The binder covers a patch made mostly of loops on an F5/8 type C domain-containing protein from Bdelloidea. Aromatic and other nonpolar side chains share this surface with several aspartates and asparagines.

Target sequence: MTLTESNAFVSMTSSADQDYPPSNILDPNDKVFWMTTGLYPQEFIITFKEPIEFRQIRFVTTNVKRFVMFTTSNQEPKNFETILEKTLSNNENNLQVTDFTLDRSIDVRYLKCVILAAYDSFSSVHSLKFDAENSRTGKKY

Starting minibinder, 67 residues: MKEMTFEREVPAEGPPEEVAEYEIKKLPRKLKNLHGMNARVLDYEVKPVEKDGKPWYRIRTVLEVSQ

Modelled complex:
Amino acid sequence: MTLTESNAFVSMTSSADQDYPPSNILDPNDKVFWMTTGLYPQEFIITFKEPIEFRQIRFVTTNVKRFVMFTTSNQEPKNFETILEKTLSNNENNLQVTDFTLDRSIDVRYLKCVILAAYDSFSSVHSLKFDAENSRTGKKY
Amino acid sequence: MKEMTFEREVPAEGPPEEVAEYEIKKLPRKLKNLHGMNARVLDYEVKPVEKDGKPWYRIRTVLEVSQ
């Protein structure tokens, strides 16, 4: 349990089904998921109540073909910069796990993920996890 | 039981109903295999659209879903 209980929430999604809500993205139980239901692109934004610093990401999905992640440390969700863009293999009936390490730690107040394309009419996002520290205090989450 | 609606755009490589039915039939199987959902198609619509100067179909599918 690294971020969900005290410092982070999903503040925007492009689509939501009540049974597979976007809050599942940050749930420690990776058997729950957010399911997309509309046309691509699909997106979500995570807001950090206090800015975090991180370097490593684990992103667990199904049916995603291409995604891009943006971050900003601005007080408002503006001026996003790309930190990761990747094309994933079609794993058919299996989860896709993306582990990525940035060249250096970054400070983040907002993270936006855009799913640009998928292999079918839906994608699911099971988790997005970070090696996060509070930027101000250095507290590890 | 609930209803879920999905949308997809695919290249218009054939008659609209044939292309749509091929794409639609995969959806319940994927939902079952990935998420254990039981689903059946209730209805669908197909619209021709243009993407990058080429013909595509936009397919909207309504499913009945249960677990």

The binder's first strand runs past target D17, D19, Y20 and L39 and meets the target loop from Y119 to F122. Its first helix lies against that same loop and reaches target F33, M35, T62 and N93.

All structures and outcomes here are computed, and none has been confirmed by experiment. Each mutant is built from the best design so far, called the parent, and compared with it. Mutations are always in the binder.

## Mutant 1: positions 6 and 9

Suppose F6→L/E9→M is introduced. Is binding to the target predicted to drop?

Prediction: No, it stays about level. Leucine keeps the phenylalanine's contacts with target M35, S121 and F122 and adds T37, while methionine rests on target L39 as the glutamate does. Elsewhere, target M35 trades binder L31 and H35 for M4. The starting design remains the parent.

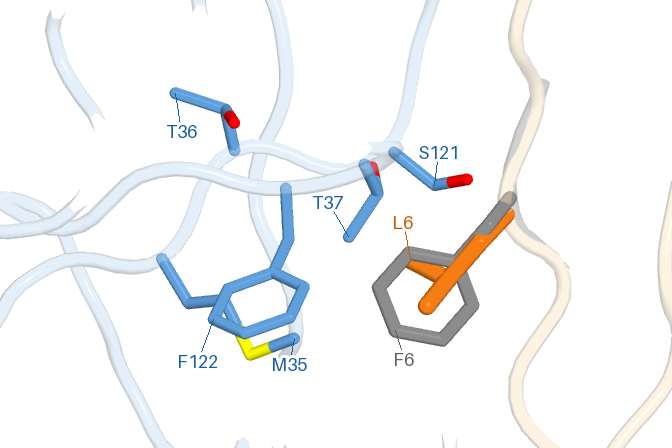
F6→L, with the old side chain in gray, the new one in orange, and target M35, T37, S121 and F122 in blue. In every panel, a dashed line is a polar contact in that particular model; the discussion ignores those that don't recur across predictions.

## Mutant 2: positions 27 and 30

Is the L27→M/K30→R variant expected to enhance binding?

Prediction: Yes, by a large margin. Binder K30 hydrogen-bonds to target N63. Arginine instead bonds to the backbone of target Y119 and forms a salt bridge with D120, which loses its bridge to binder R8. Binder M27 keeps target S121 but lets go of F122.

Arginine's broad, charged tip can engage a carboxylate and a backbone carbonyl together, which plausibly suits this loop, though either mutation could be responsible. Both are carried forward in the new parent.

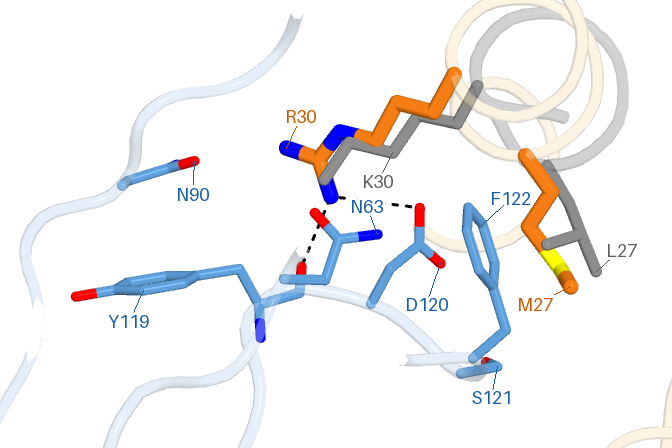
L27→M/K30→R beside target N63, Y119, D120, S121 and F122.

## Mutant 3: positions 7 and 27

What happens to predicted affinity when E7→L/M27→L is introduced?

Prediction: It falls sharply. Binder L7 retains the glutamate's contact with target L39, adds G38 and makes a backbone hydrogen bond with T37. Restoring binder L27 brings back contact with target F122. These added contacts do not explain the loss, and the parent stays.

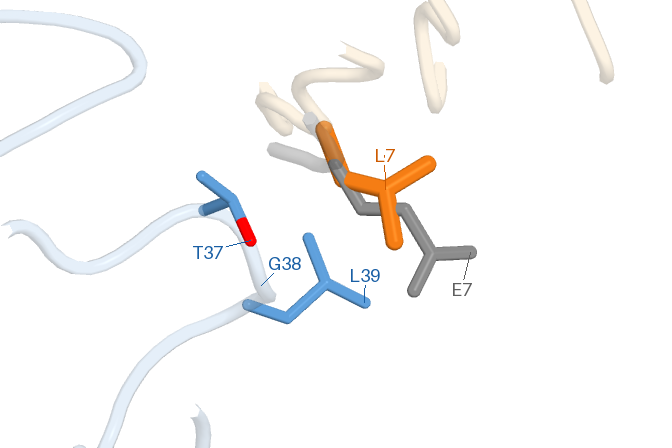
E7→L alongside target T37, G38 and L39.

## Mutant 4: positions 8 and 34

Is R8→P/L34→M expected to compromise recognition of the target?

Prediction: Yes, severely. In the parent, R8 lies against target D120 and S121, and L34 nestles among target T62, N93, N94 and F122. The mutant cannot be placed reliably, so its contacts are unknown. Proline lacks a backbone NH and may disrupt the strand, but the methionine could also contribute.

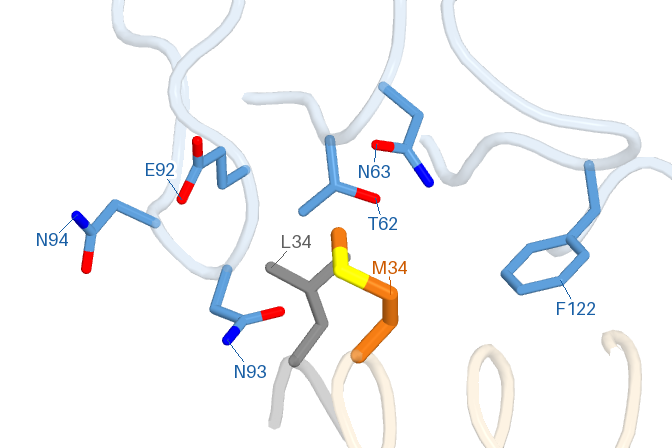
L34→M with target T62, N93, N94 and F122.

## Mutant 5: positions 2 and 27

Assume the binder carries K2→N/M27→R. Is binding predicted to drop?

Prediction: Yes, steeply. Again, no trustworthy arrangement of the complex emerges. Neutral asparagine cannot replace the salt bridges from binder K2 to target D17 and D19, and arginine puts a charge where methionine meets target S121. Either change might be costly.

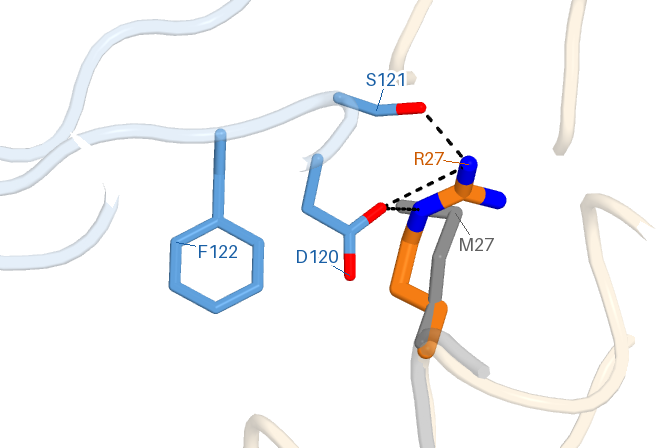
M27→R with target D120, S121 and F122.

## Mutant 6: positions 2 and 58

Does K2→E/R58→I enhance modelled binding?

Prediction: No, it greatly reduces it. Glutamate places a negative charge beside target D17 and D19, where lysine makes salt bridges. On the binder's third strand, isoleucine touches target L39 just as arginine does. Charge repulsion is the likeliest explanation, although the two mutations are not tested apart.

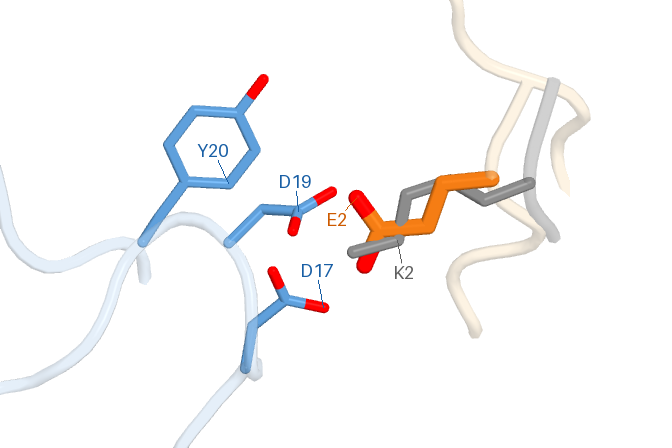
K2→E near target D17, D19 and Y20.

## Mutant 7: positions 2 and 9

How does computed affinity respond to K2→R/E9→I?

Prediction: It falls. Arginine preserves the salt bridges to target D17 and D19, and isoleucine keeps the glutamate's contact with target L39. Farther away, binder M37 loses target F33 and binder L31 gains target M35. Nothing in the mutated residues' contacts accounts for the decline.

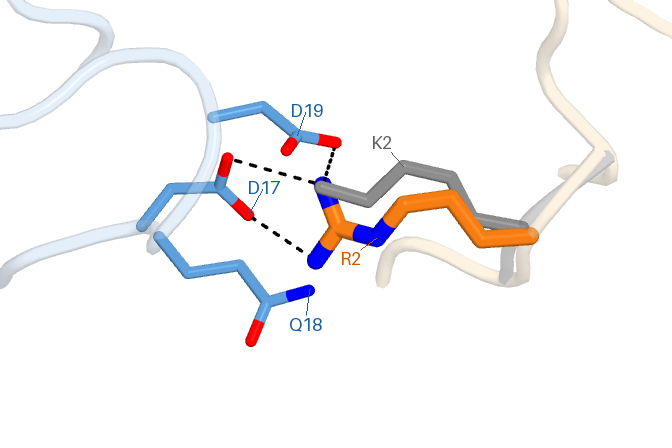
K2→R next to target D17, Q18 and D19.

## Mutant 8: positions 27 and 67

Is M27→L/Q67→R predicted to impair recognition?

Prediction: Yes, badly. The binder's last residue only grazes target Y20, whether glutamine or arginine. Leucine at 27 again adds target F122 to S121. The contacts offer no clear cause, but this is another large loss involving M27→L.

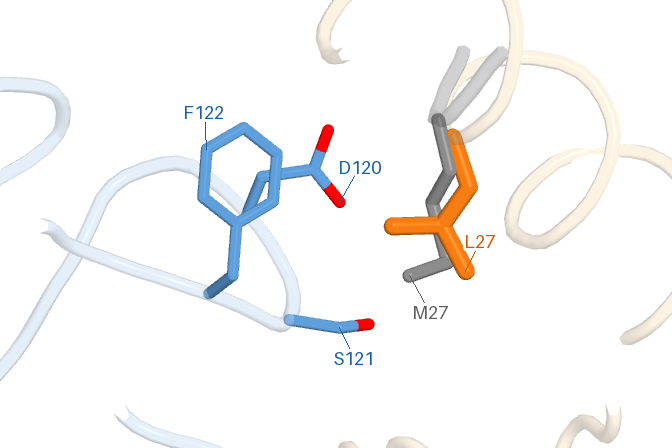
M27→L beside target D120, S121 and F122.

## Mutant 9: positions 6 and 7

Suppose F6→Y/E7→A is introduced. Is binding expected to weaken?

Prediction: Yes, greatly. The parent's F6 spans target M35, T37, S121 and F122, whereas tyrosine keeps only S121 and F122. Alanine still reaches target L39, but binder M4 loses target D17 and Y20. Tyrosine's extra hydroxyl may fit poorly here and shift the strand, though the alanine could share the blame.

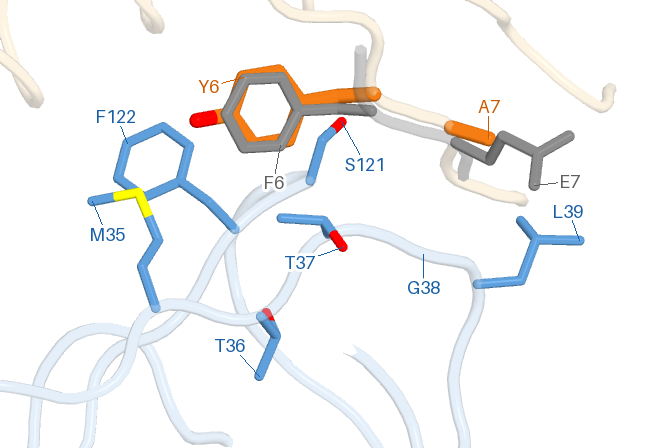
F6→Y/E7→A among target M35, T37, L39, S121 and F122.

## Mutant 10: positions 6 and 34

Is the F6→M/L34→V variant predicted to bind better?

Prediction: No, it binds far less well. Methionine at 6 gives up target T37. Valine at 34 retains target T62 and N93 but loses N94 and F122. Valine is shorter than leucine and less comfortable in a helix, so it may fill this site poorly.

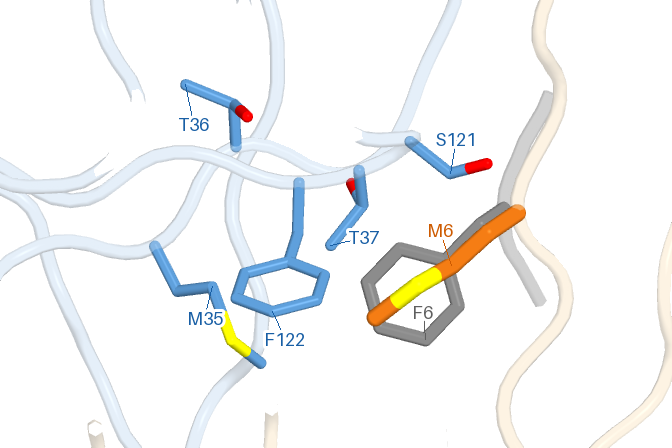
F6→M with target M35, T37, S121 and F122.

## Mutant 11: positions 30 and 34

What does R30→H/L34→V do to predicted affinity?

Prediction: Affinity falls. Histidine hydrogen-bonds to target D120 but lacks arginine's salt bridge and its bond to the Y119 backbone. Of the leucine's target partners, valine keeps only T62. Both replacements are shorter, which suggests that reach matters along this helix.

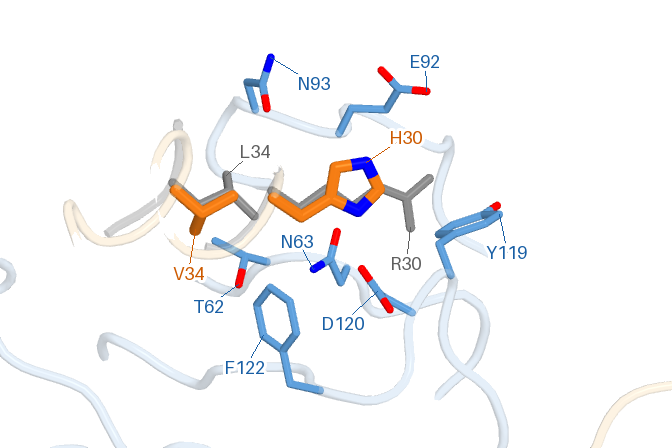
R30→H/L34→V facing target T62, N93, Y119, D120 and F122.

## Mutant 12: positions 8 and 67

Does R8→Q/Q67→M compromise modelled recognition?

Prediction: Yes, heavily. Glutamine at 8 keeps target S121 but loses D120, while position 67 still only brushes target Y20. Binder E7 gains a backbone bond to target T37, yet binder F6 and M27 both leave target S121. Arginine's length and charge may help seat the strand against this acidic loop.

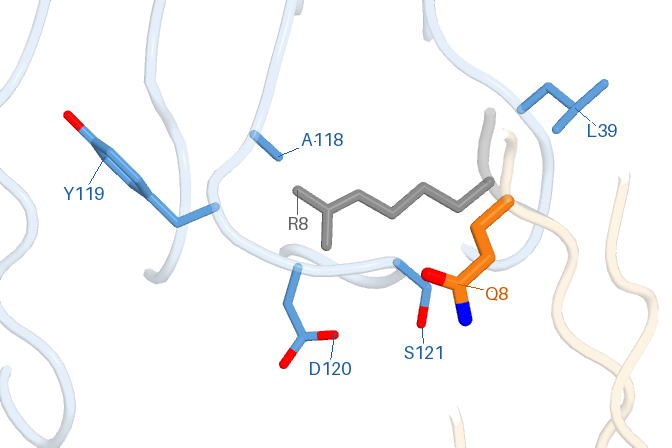
R8→Q near target L39, Y119, D120 and S121.

## Mutant 13: positions 8 and 27

Assume R8→T/M27→L is introduced. Is binding predicted to drop?

Prediction: Yes, a long way. Like glutamine, threonine holds target S121 and loses D120. Leucine at 27 once more picks up target F122. The result fits a preference for binder R8, M27 or both, without separating them.

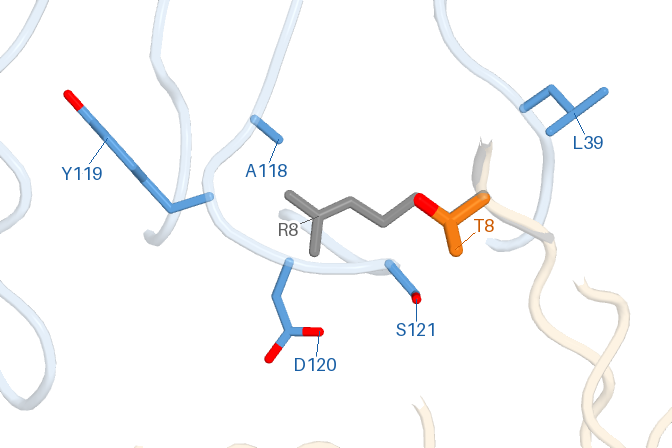
R8→T near target L39, Y119, D120 and S121.

## Mutant 14: positions 6 and 58

Is F6→I/R58→Y expected to strengthen binding?

Prediction: No, it weakens it sharply. Isoleucine touches only target S121, giving up M35, T37 and F122, while tyrosine takes over arginine's contact with target L39. Binder R8, M27 and R30 also shed contacts with the target's Y119 to S121 stretch. A compact, branched side chain seems a poor substitute for the ring here.

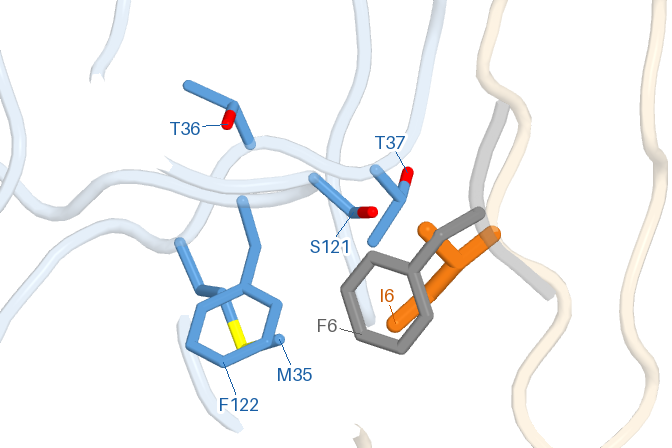
F6→I with target M35, T37, S121 and F122.

## Mutant 15: positions 8 and 30

What happens to computed affinity with R8→A/R30→S?

Prediction: It falls. Alanine loses target D120 and merely skims L39 and S121. Serine hydrogen-bonds to target N63 and D120, replacing arginine's salt bridge and Y119 bond. Those new bonds may cushion the removal of both arginines, since the loss is milder than in the other R8 mutants.

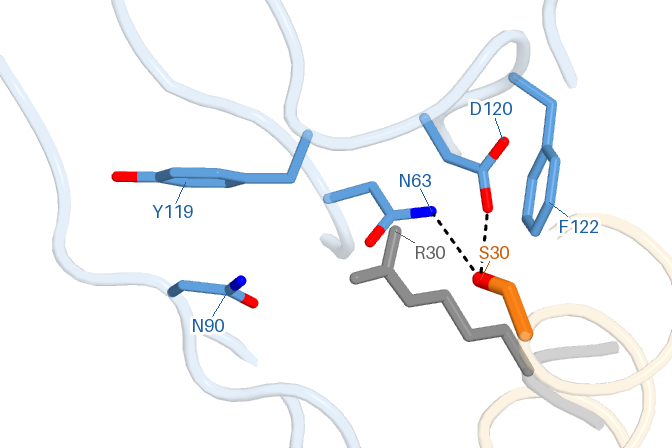
R30→S beside target N63, Y119, D120 and F122.

## Mutant 16: positions 2 and 4

Is K2→R/M4→V predicted to compromise recognition?

Prediction: Yes, recognition suffers. Arginine keeps the salt bridges to target D17 and D19 and adds contact with Q18. Binder M4 lies against target D17 and Y20, whereas valine misses Y20 and scarcely reaches D17 or T37. Lost packing is a plausible cause, although both mutants carrying K2→R fare worse.

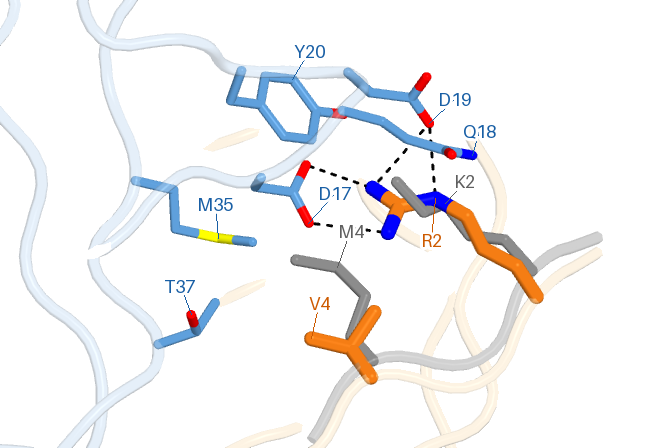
K2→R/M4→V with target D17, Q18, D19, Y20 and T37.

## Mutant 17: positions 7 and 28

Suppose E7→L/P28→I is introduced. Is binding predicted to drop?

Prediction: No, it rises. Leucine keeps the glutamate's contact with target L39, adds G38 and pairs its backbone with that of T37. Binder T5 also gains a hydrogen bond to target T37, and binder R8 one to the backbone of target D120. Some contacts go, including binder F6 with target M35 and binder R30 with target Y119.

Neither proline nor isoleucine at 28 makes lasting contact with the target, but removing proline may steady the helix. E7→L makes the same contacts in mutant 3, which fares far worse, so the accompanying mutation matters. Both mutations are carried forward.

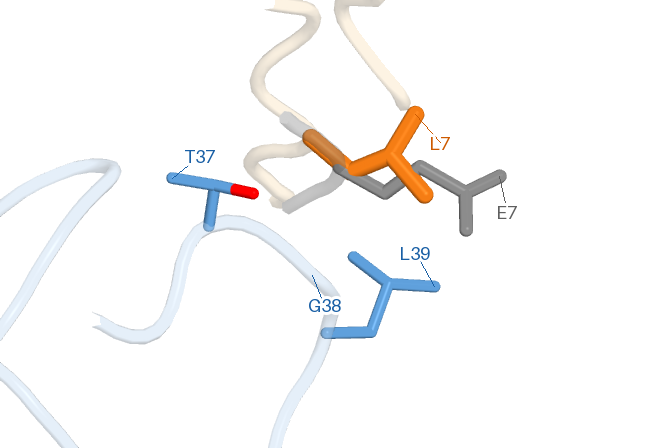
E7→L against target T37, G38 and L39.

## What this target wants

The best design overall carries E7→L/L27→M/P28→I/K30→R. Its interface is confidently modelled, and it is predicted to bind far better than the start.

Final sequence: MKEMTFLREVPAEGPPEEVAEYEIKKMIRRLKNLHGMNARVLDYEVKPVEKDGKPWYRIRTVLEVSQ

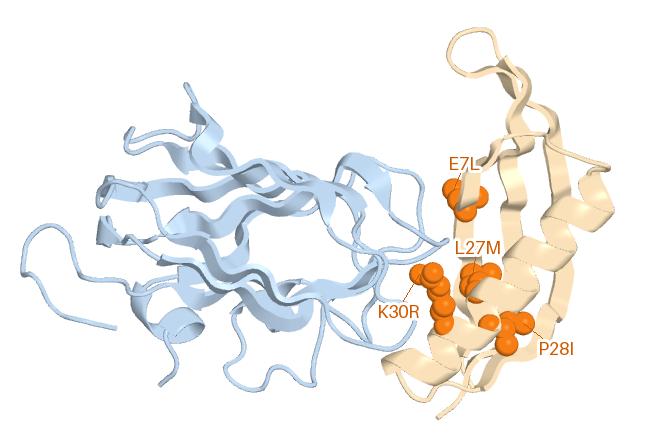
The final complex, with the target in pale blue, the binder in pale orange and side chains that differ from the start as orange spheres.

Because the mutations come in pairs, preferences at single positions are inferences. The predictions favor positive charge facing the target's aspartates: binder K2 at target D17 and D19, and binder R8 and R30 at target D120. In the final design, R30 also forms a salt bridge with target E92 and hydrogen-bonds to N63 and N90.

They also favor nonpolar side chains around target F122, supplied by binder F6, M27, L31 and L34, with binder M4 and M37 covering target Y20. Leucine at 6 appears tolerated in the starting design. Binder L7 suits the target's T37 to L39 loop when accompanied by M27 and I28.

The binder changes to avoid, on these predictions, are a neutral or acidic residue at 2, shorter replacements for the arginines at 8 and 30, valine at 4 or 34, and tyrosine, methionine or isoleucine at 6. Methionine is worth keeping at 27: every mutant that replaces it is predicted to bind far worse, although the contacts do not show why.